# Mutating a nanobody against the DsbD thioredoxin domain

The starting design is a nanobody (VHH) that uses CDR2, CDR3 and part of its framework to sit against the thioredoxin domain of thiol:disulfide interchange protein DsbD 1 from Pseudomonas aeruginosa. Every structure and change in binding described here is computed rather than measured.

Starting nanobody: QLQLVESGGGLVQAGGSMRLSCAASGSISSNSMGWHRQAPGKQRELVAAIYGDKIIYDDSVKGRFTISRDNTKNTVYLQMNSLKVEDTAVYYCARYVISAGGSYFYWGQGTQVTVSS

Target: HPLGRSVPSIHAGPPSTPGEWQNLTTPAQLDAALAEARQAGKPVLLDWYADWCISCKVIERQVLTDPTVQARLPAYRLLRFDITESNPAQRGLLDRYNLFGPPAILFFAPGGDEWSDLRVIGEIDAAGLAERLRRAAT

The two are predicted to dock like this:
Amino acid sequence: HPLGRSVPSIHAGPPSTPGEWQNLTTPAQLDAALAEARQAGKPVLLDWYADWCISCKVIERQVLTDPTVQARLPAYRLLRFDITESNPAQRGLLDRYNLFGPPAILFFAPGGDEWSDLRVIGEIDAAGLAERLRRAAT
Amino acid sequence: QLQLVESGGGLVQAGGSMRLSCAASGSISSNSMGWHRQAPGKQRELVAAIYGDKIIYDDSVKGRFTISRDNTKNTVYLQMNSLKVEDTAVYYCARYVISAGGSYFYWGQGTQVTVSS
Repeated sequence: HPLGRSVPSIHAGPPSTPGEWQNLTTPAQLDAALAEARQAGKPVLLDWYADWCISCKVIERQVLTDPTVQARLPAYRLLRFDITESNPAQRGLLDRYNLFGPPAILFFAPGGDEWSDLRVIGEIDAAGLAERLRRAAT
Repeated sequence: QLQLVESGGGLVQAGGSMRLSCAASGSISSNSMGWHRQAPGKQRELVAAIYGDKIIYDDSVKGRFTISRDNTKNTVYLQMNSLKVEDTAVYYCARYVISAGGSYFYWGQGTQVTVSS
């Protein structure tokens, strides 16, 4: 198993999402992360998040922590796009993905194409997300 | 840092049985643990997991595989029965750590299981 990512290290900059999740705030960062996942042959789970999004926080605390979800997350490159700032580049990116805002969860195949039929807009419970994770990963 | 070492893999005929072990360097009594596998050319996939009192199996192994743990030996087991050629893979032991705002996944080196027809 590759441990290609370094052991968590101290780096200058804004607080990052701990652990396996990669926090992203710019379109360039998202494009690079998706390209890296494609090159590694990994499927992607992309979580759209903002600090002002109450439903996002509920999903993080109650859905993403559920054992049935957690057990299936390791199959994926885990990306969190943080649009708290809601700047023009971020709004343009929402338009590119046909999104109005968080919460949203998108799935990408190892080849980089989105599994659009698995897309989550708004609320989902742990059972629903776990099933989508099962269908997408093999 | 907790280390995970898998053992028990090898060659087995279809229809046979095998038990994998995952020895942890420290206590696992309050940990969430699991087994994943990766066949050549495929993505790593869940096989079975223990989260507290909850046990989760992937549908492809349900009824044939059993996950268990022995906290006195800091060891997690995967009993594999009625093995199929499709079960051929490297099997990895995993520890899952959920903290505020994040998830951490720790892996062993893996043990090869080869099921021959």

Numbering runs sequentially along each chain and follows no antibody scheme. The nanobody covers a helical stretch of the target from P67 to P74, with its own H36, Y96, F105 and W107 gathered around target P74. CDR3 also runs alongside the target's P18–E20 loop.

## Y51R, G102L and F105W

Nanobody Y51 rests against target P67, Q70 and A71, while G102 has no steady partner. F105, in CDR3, contacts target E20, L73, P74 and L78, and its backbone hydrogen-bonds to E20.

The design scores far below the start and cannot be placed reliably on the target. Tryptophan may be too bulky, or arginine may suit the helix poorly, but the effects cannot be separated.

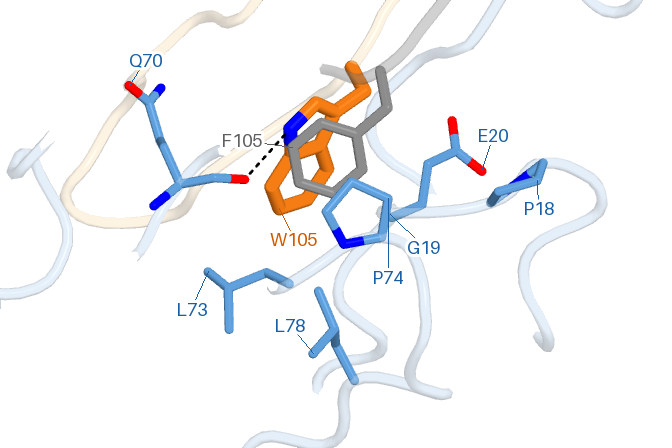
F105W near target E20, L73, P74 and L78, with the old side chain gray, the new one orange and the target's residues blue. These views use one predicted model apiece and draw its polar contacts as dashes; only those that persist from model to model count as bonds in the text.

## F105H

Here only F105 changes, putting histidine where the phenyl ring meets the target's helical L73 and P74 and strand residue L78.

This is expected to reduce affinity greatly, and no dependable binding arrangement emerges. Histidine keeps a flat ring but is smaller and more polar, probably a poor match for leucine and proline.

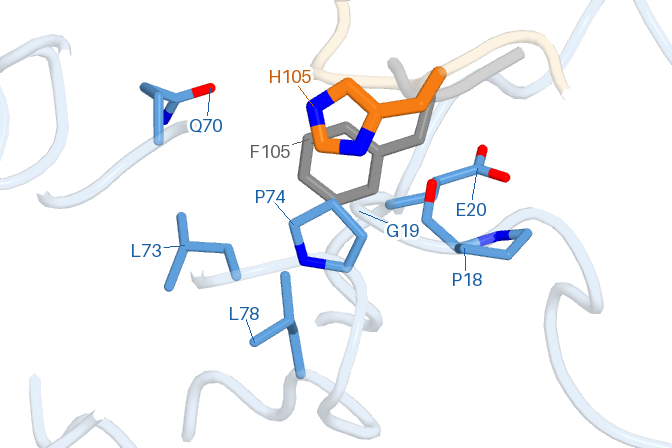
F105H beside target E20, L73, P74 and L78.

## F105E

The same phenylalanine, lying against target E20 and the nonpolar patch beside it, becomes glutamate.

The result scores far below the start, with its placement unresolved. Burying a carboxylate among nonpolar groups is costly, and the target's E20 may add repulsion.

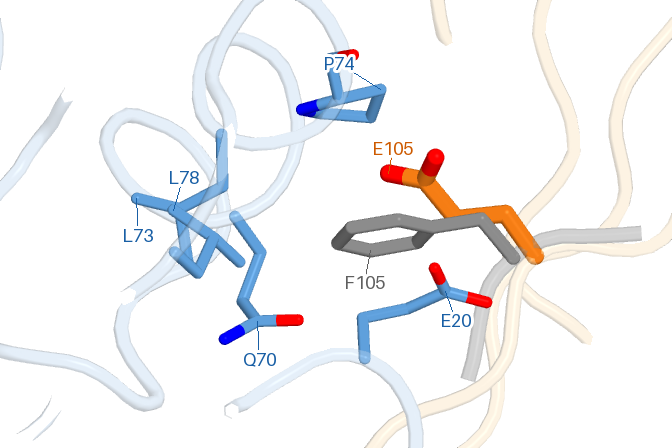
F105E laid onto the earlier pose, near target E20, L73 and L78.

## F105M

Methionine offers a flexible, nonpolar replacement for the ring touching target L73, P74 and L78.

It too scores far below the start and yields no trustworthy complex. Hydrophobicity alone seems insufficient, which suggests that phenylalanine's size and rigid shape also matter.

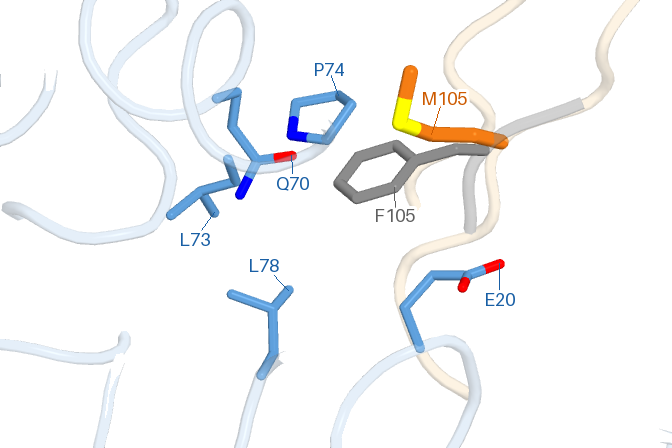
F105M overlaid on the earlier pose, among target L73, P74 and L78.

## D58E, S103F and Y104T

Nanobody D58 forms a salt bridge with target R72. S103 hydrogen-bonds to target Q70 and, backbone to backbone, to E20, while Y104 lies against target P18 and G19.

The combination is expected to reduce affinity sharply, and its contacts are uncertain. A rigid ring at 103 or a β-branched residue at 104 could disturb the backbone pairing, though the longer acid at 58 may contribute.

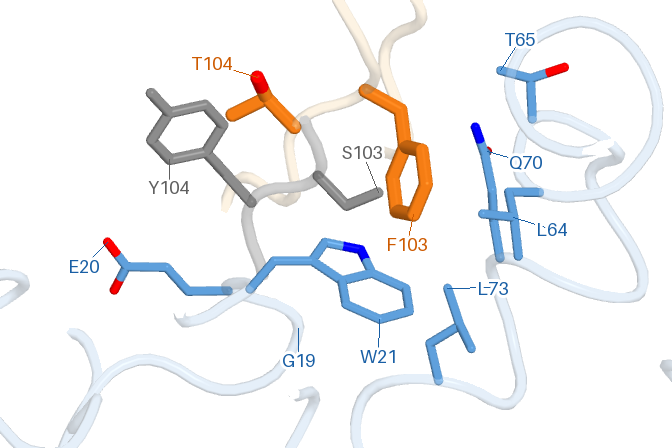
S103F and Y104T with target G19, E20, W21 and Q70.

## Y96V

Y96, at the base of CDR3, touches target P74. Valine is much smaller and has no hydroxyl.

This design scores above the start and becomes the best design so far, so Y96V carries forward. V96 contacts both Q70 and P74 on the target, and framework Q43 gains a hydrogen bond to the target's A136 backbone and contact with A137. In exchange, nanobody H36 leaves target P74, I56 leaves P67, and D58 loses its salt bridge. The smaller residue probably lets the nanobody settle more comfortably against the helix.

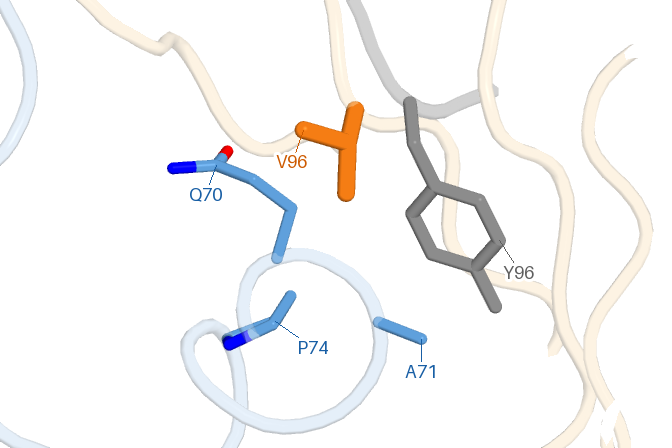
Y96V beside target Q70, A71 and P74.

## K54L, I98L and F105D

In the V96 design, nanobody K54 leans on target P67 and T68, I98 meets Q70, and F105 keeps its original partners.

The variant scores far below the best design so far and has no clear docking position. Aspartate in the nonpolar site is the likeliest cause, given the result for glutamate alone, but the leucines are not tested separately.

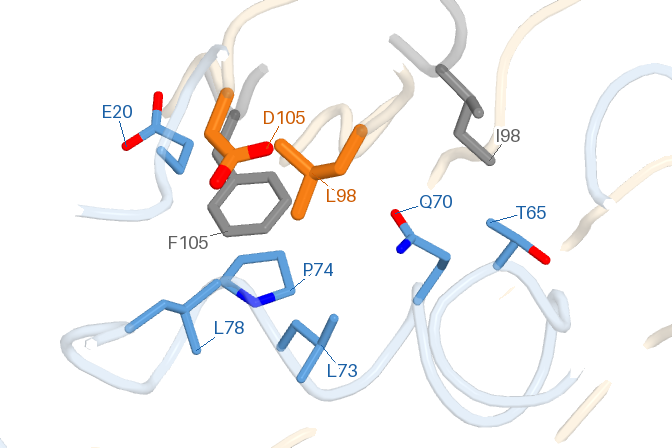
F105D and I98L laid onto the earlier pose, near target Q70, L73 and P74.

## S99R

S99 in CDR3 has no lasting contact with the target. Arginine adds length and positive charge.

The design scores about level with the best design so far, and serine stays. R99 only grazes target P14, apparently too little to matter.

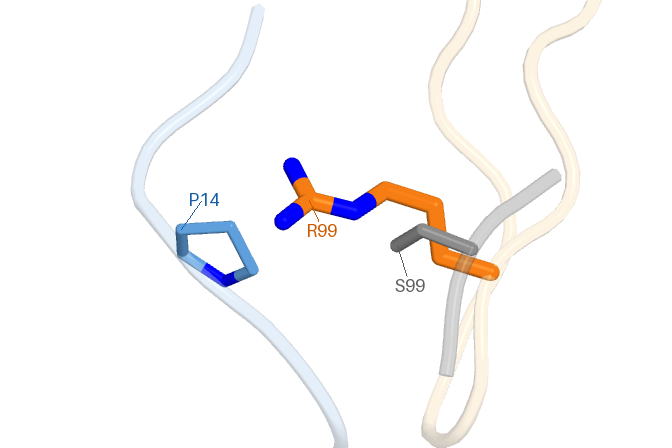
S99R near target P14, with the old binder laid onto the new pose.

## D58Y

Nanobody D58, in CDR2, now only brushes target R72 and R134. Tyrosine replaces its charge with a large ring.

This is expected to reduce affinity substantially, and the pose becomes unreliable. Such faint contacts do not explain so large an effect, although an acid may be useful near these arginines, or the ring may crowd them.

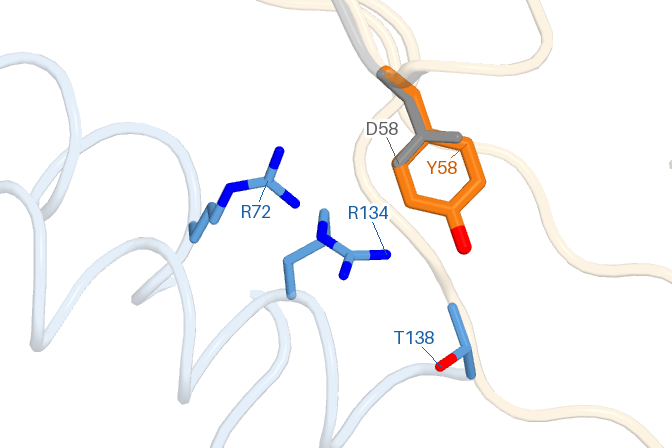
D58Y overlaid on the earlier pose, with target R72, R134 and T138.

## Y104H

Nanobody Y104, resting on G19 of the target's loop, becomes histidine.

Predicted affinity is essentially unchanged, and tyrosine is kept. H104 has no steady contact, and the nanobody shifts. Its H36 regains target P74, while its Q43 trades target P110, A136 and A137 for hydrogen bonds to K42 and the G41 backbone. The gains and losses may roughly cancel.

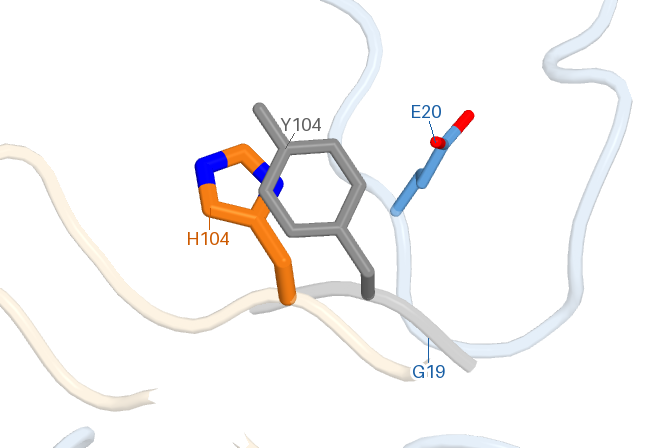
Y104H next to target G19 and E20.

## Y51F, G102Q and S103D

Nanobody Y51 contacts target P67, G102 skims P18, and S103 hydrogen-bonds to E20 and Q70.

This set scores far below the best design so far, leaving no reliable interface to inspect. Aspartate at 103 would put negative charge near the target's E20, a plausible but unisolated cause.

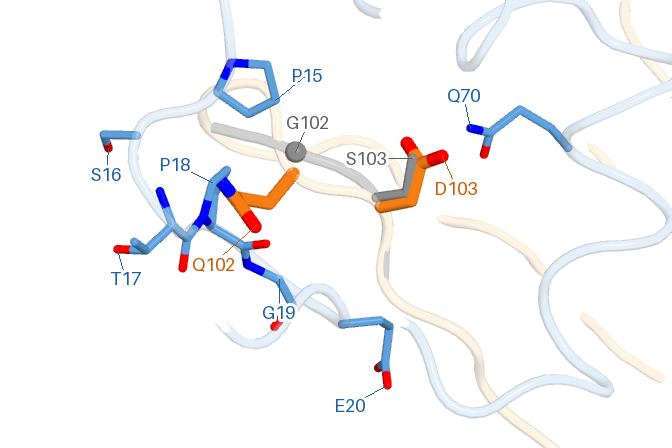
S103D and G102Q laid onto the earlier pose, near target P18, E20 and Q70.

## S32N, G102Y and S103M

S32 in CDR1 just reaches target A71, and G102 has similarly light contact with target P18. S103 makes its hydrogen bonds to target E20 and Q70.

The design is expected to enhance affinity greatly. It becomes the best design so far, and all three mutations carry forward with Y96V.

N32 hydrogen-bonds to the backbone of target P67 and sits against Q70 and A71. M103 keeps the backbone pairing with target E20 and exchanges the Q70 hydrogen bond for contact with L73. Y102 only brushes target P18 and G19, and nanobody Q43 loses target A137. Asparagine's longer polar reach and methionine's nonpolar packing could both help, but neither can be credited alone.

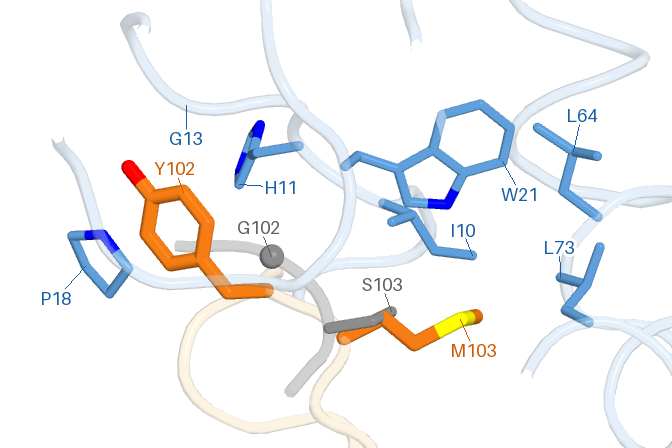
S103M and G102Y with target P18, W21, L64 and L73.

## K54L, V96Y and M103S

Nanobody K54, which touches target P67, becomes leucine. V96, against target Q70 and P74, and M103, against L73, return to their starting identities.

The design scores far below the best design so far, with no settled pose. Undoing mutations from both improved designs probably contributes, though K54L may also hurt.

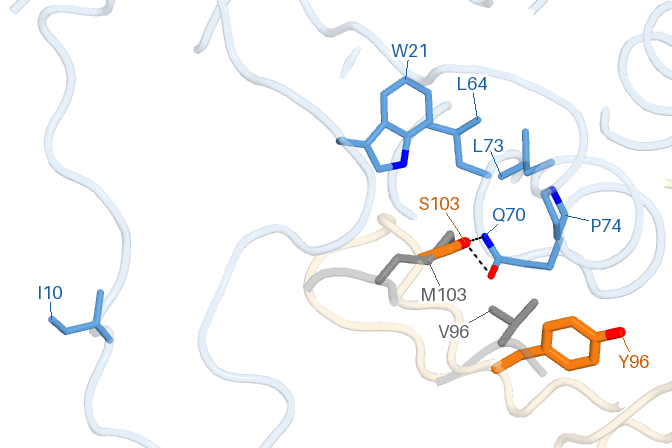
M103S and V96Y near target Q70, L73 and P74.

## N32G, M103V and F105Q

Nanobody N32 bonds to the target's P67 backbone, while M103 and F105 both contact target E20 and L73.

A large reduction in affinity is expected, and the binding mode is uncertain. Glycine removes the amide side chain, valine shortens the reach at 103, and glutamine brings polarity to a nonpolar site. Any of these could be responsible.

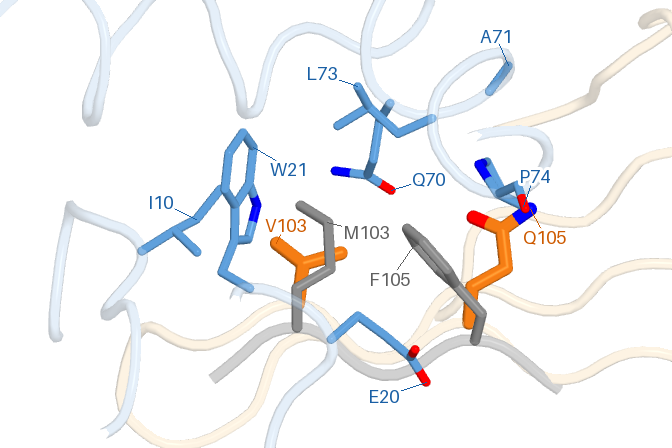
F105Q and M103V overlaid on the earlier pose, with target E20, L73 and P74.

## N32L, G101M and F105R

Nanobody N32 lies along target P67, Q70 and A71, G101 has no regular partner, and F105 covers L73, P74 and L78.

This variant scores far below the best design so far and cannot be positioned with confidence. Leucine's side chain cannot hydrogen-bond, and arginine would place a charge against hydrophobic residues, so both are suspects.

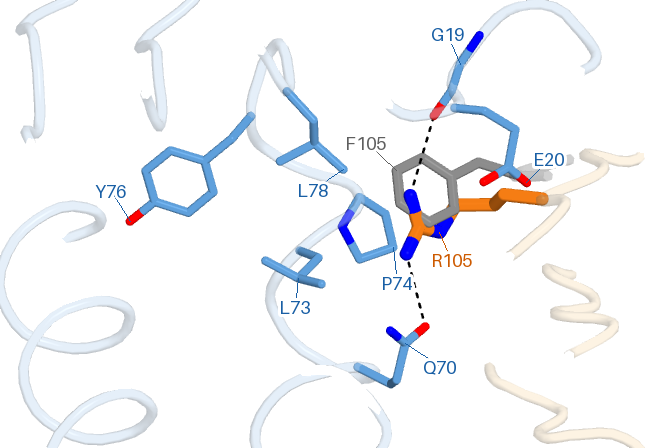
F105R among target E20, L73, P74 and L78.

## G101P

G101 sits in CDR3 without steady target contact. Proline restricts the backbone where glycine leaves it flexible.

The mutation is expected to reduce affinity markedly. P101 also finds no steady partner, but the pose shifts. Nanobody N32 loses its hydrogen bond and packing on the helix, while H36 gains target P74 and Y51 gains target Q70 and A71. Proline probably reshapes CDR3, with effects that reach CDR1.

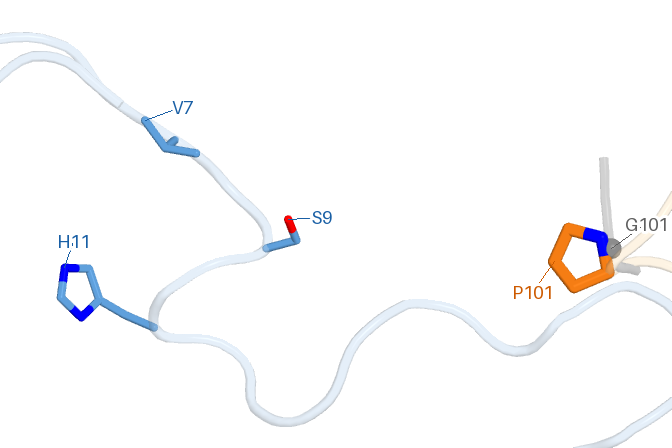
G101P with target V7, S9 and H11.

## Y102E, Y104F and F105S

Nanobody Y102 lightly touches target P18 and G19, Y104 rests on the same pair, and F105 meets E20, L73, P74 and L78.

The design scores far below the best design so far, and its placement is unclear. Serine would leave the nonpolar patch largely uncovered, which is the likeliest explanation, though the other mutations may add to it.

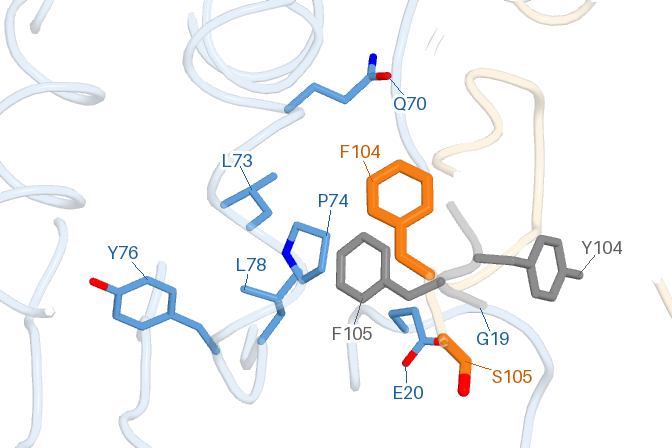
F105S and Y104F laid onto the earlier pose, near target G19, L73, P74 and L78.

## The best design: S32N, Y96V, G102Y and S103M

The overall best design scores far above the start, and its interface is predicted with confidence.

Final nanobody: QLQLVESGGGLVQAGGSMRLSCAASGSISSNNMGWHRQAPGKQRELVAAIYGDKIIYDDSVKGRFTISRDNTKNTVYLQMNSLKVEDTAVYYCARVVISAGYMYFYWGQGTQVTVSS

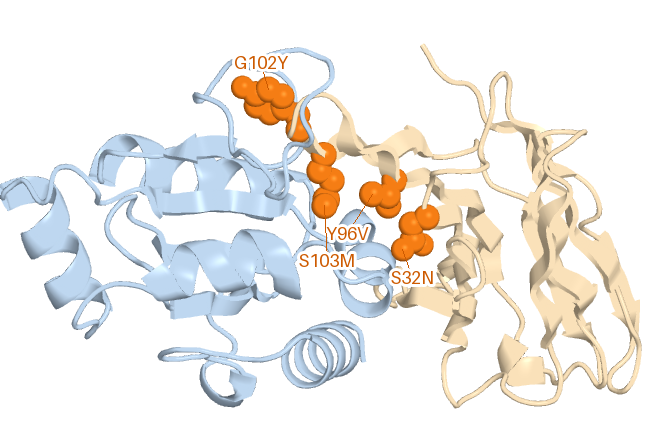
The final complex, with the target pale blue, the nanobody pale orange and the side chains that differ from the start as orange spheres.

## What this target wants from a binder

The predictions most clearly favor phenylalanine at nanobody position 105, against target L73, P74 and L78. Histidine, glutamate and methionine each score far lower on their own, as does every combination that replaces it.

Around that anchor, they favor compact valine over tyrosine at 96, facing target Q70 and P74. As a set, they also favor asparagine at 32 bonding to the helix backbone, tyrosine at 102, and flexible, nonpolar methionine at 103, which reaches target L73 while keeping the backbone pairing with E20.

Arginine at 99 and histidine at 104 are tolerated without predicted gain. Tyrosine at 58 and proline at 101 are best avoided: both are expected to reduce affinity greatly, even though the residues they replace make little or no contact with the target.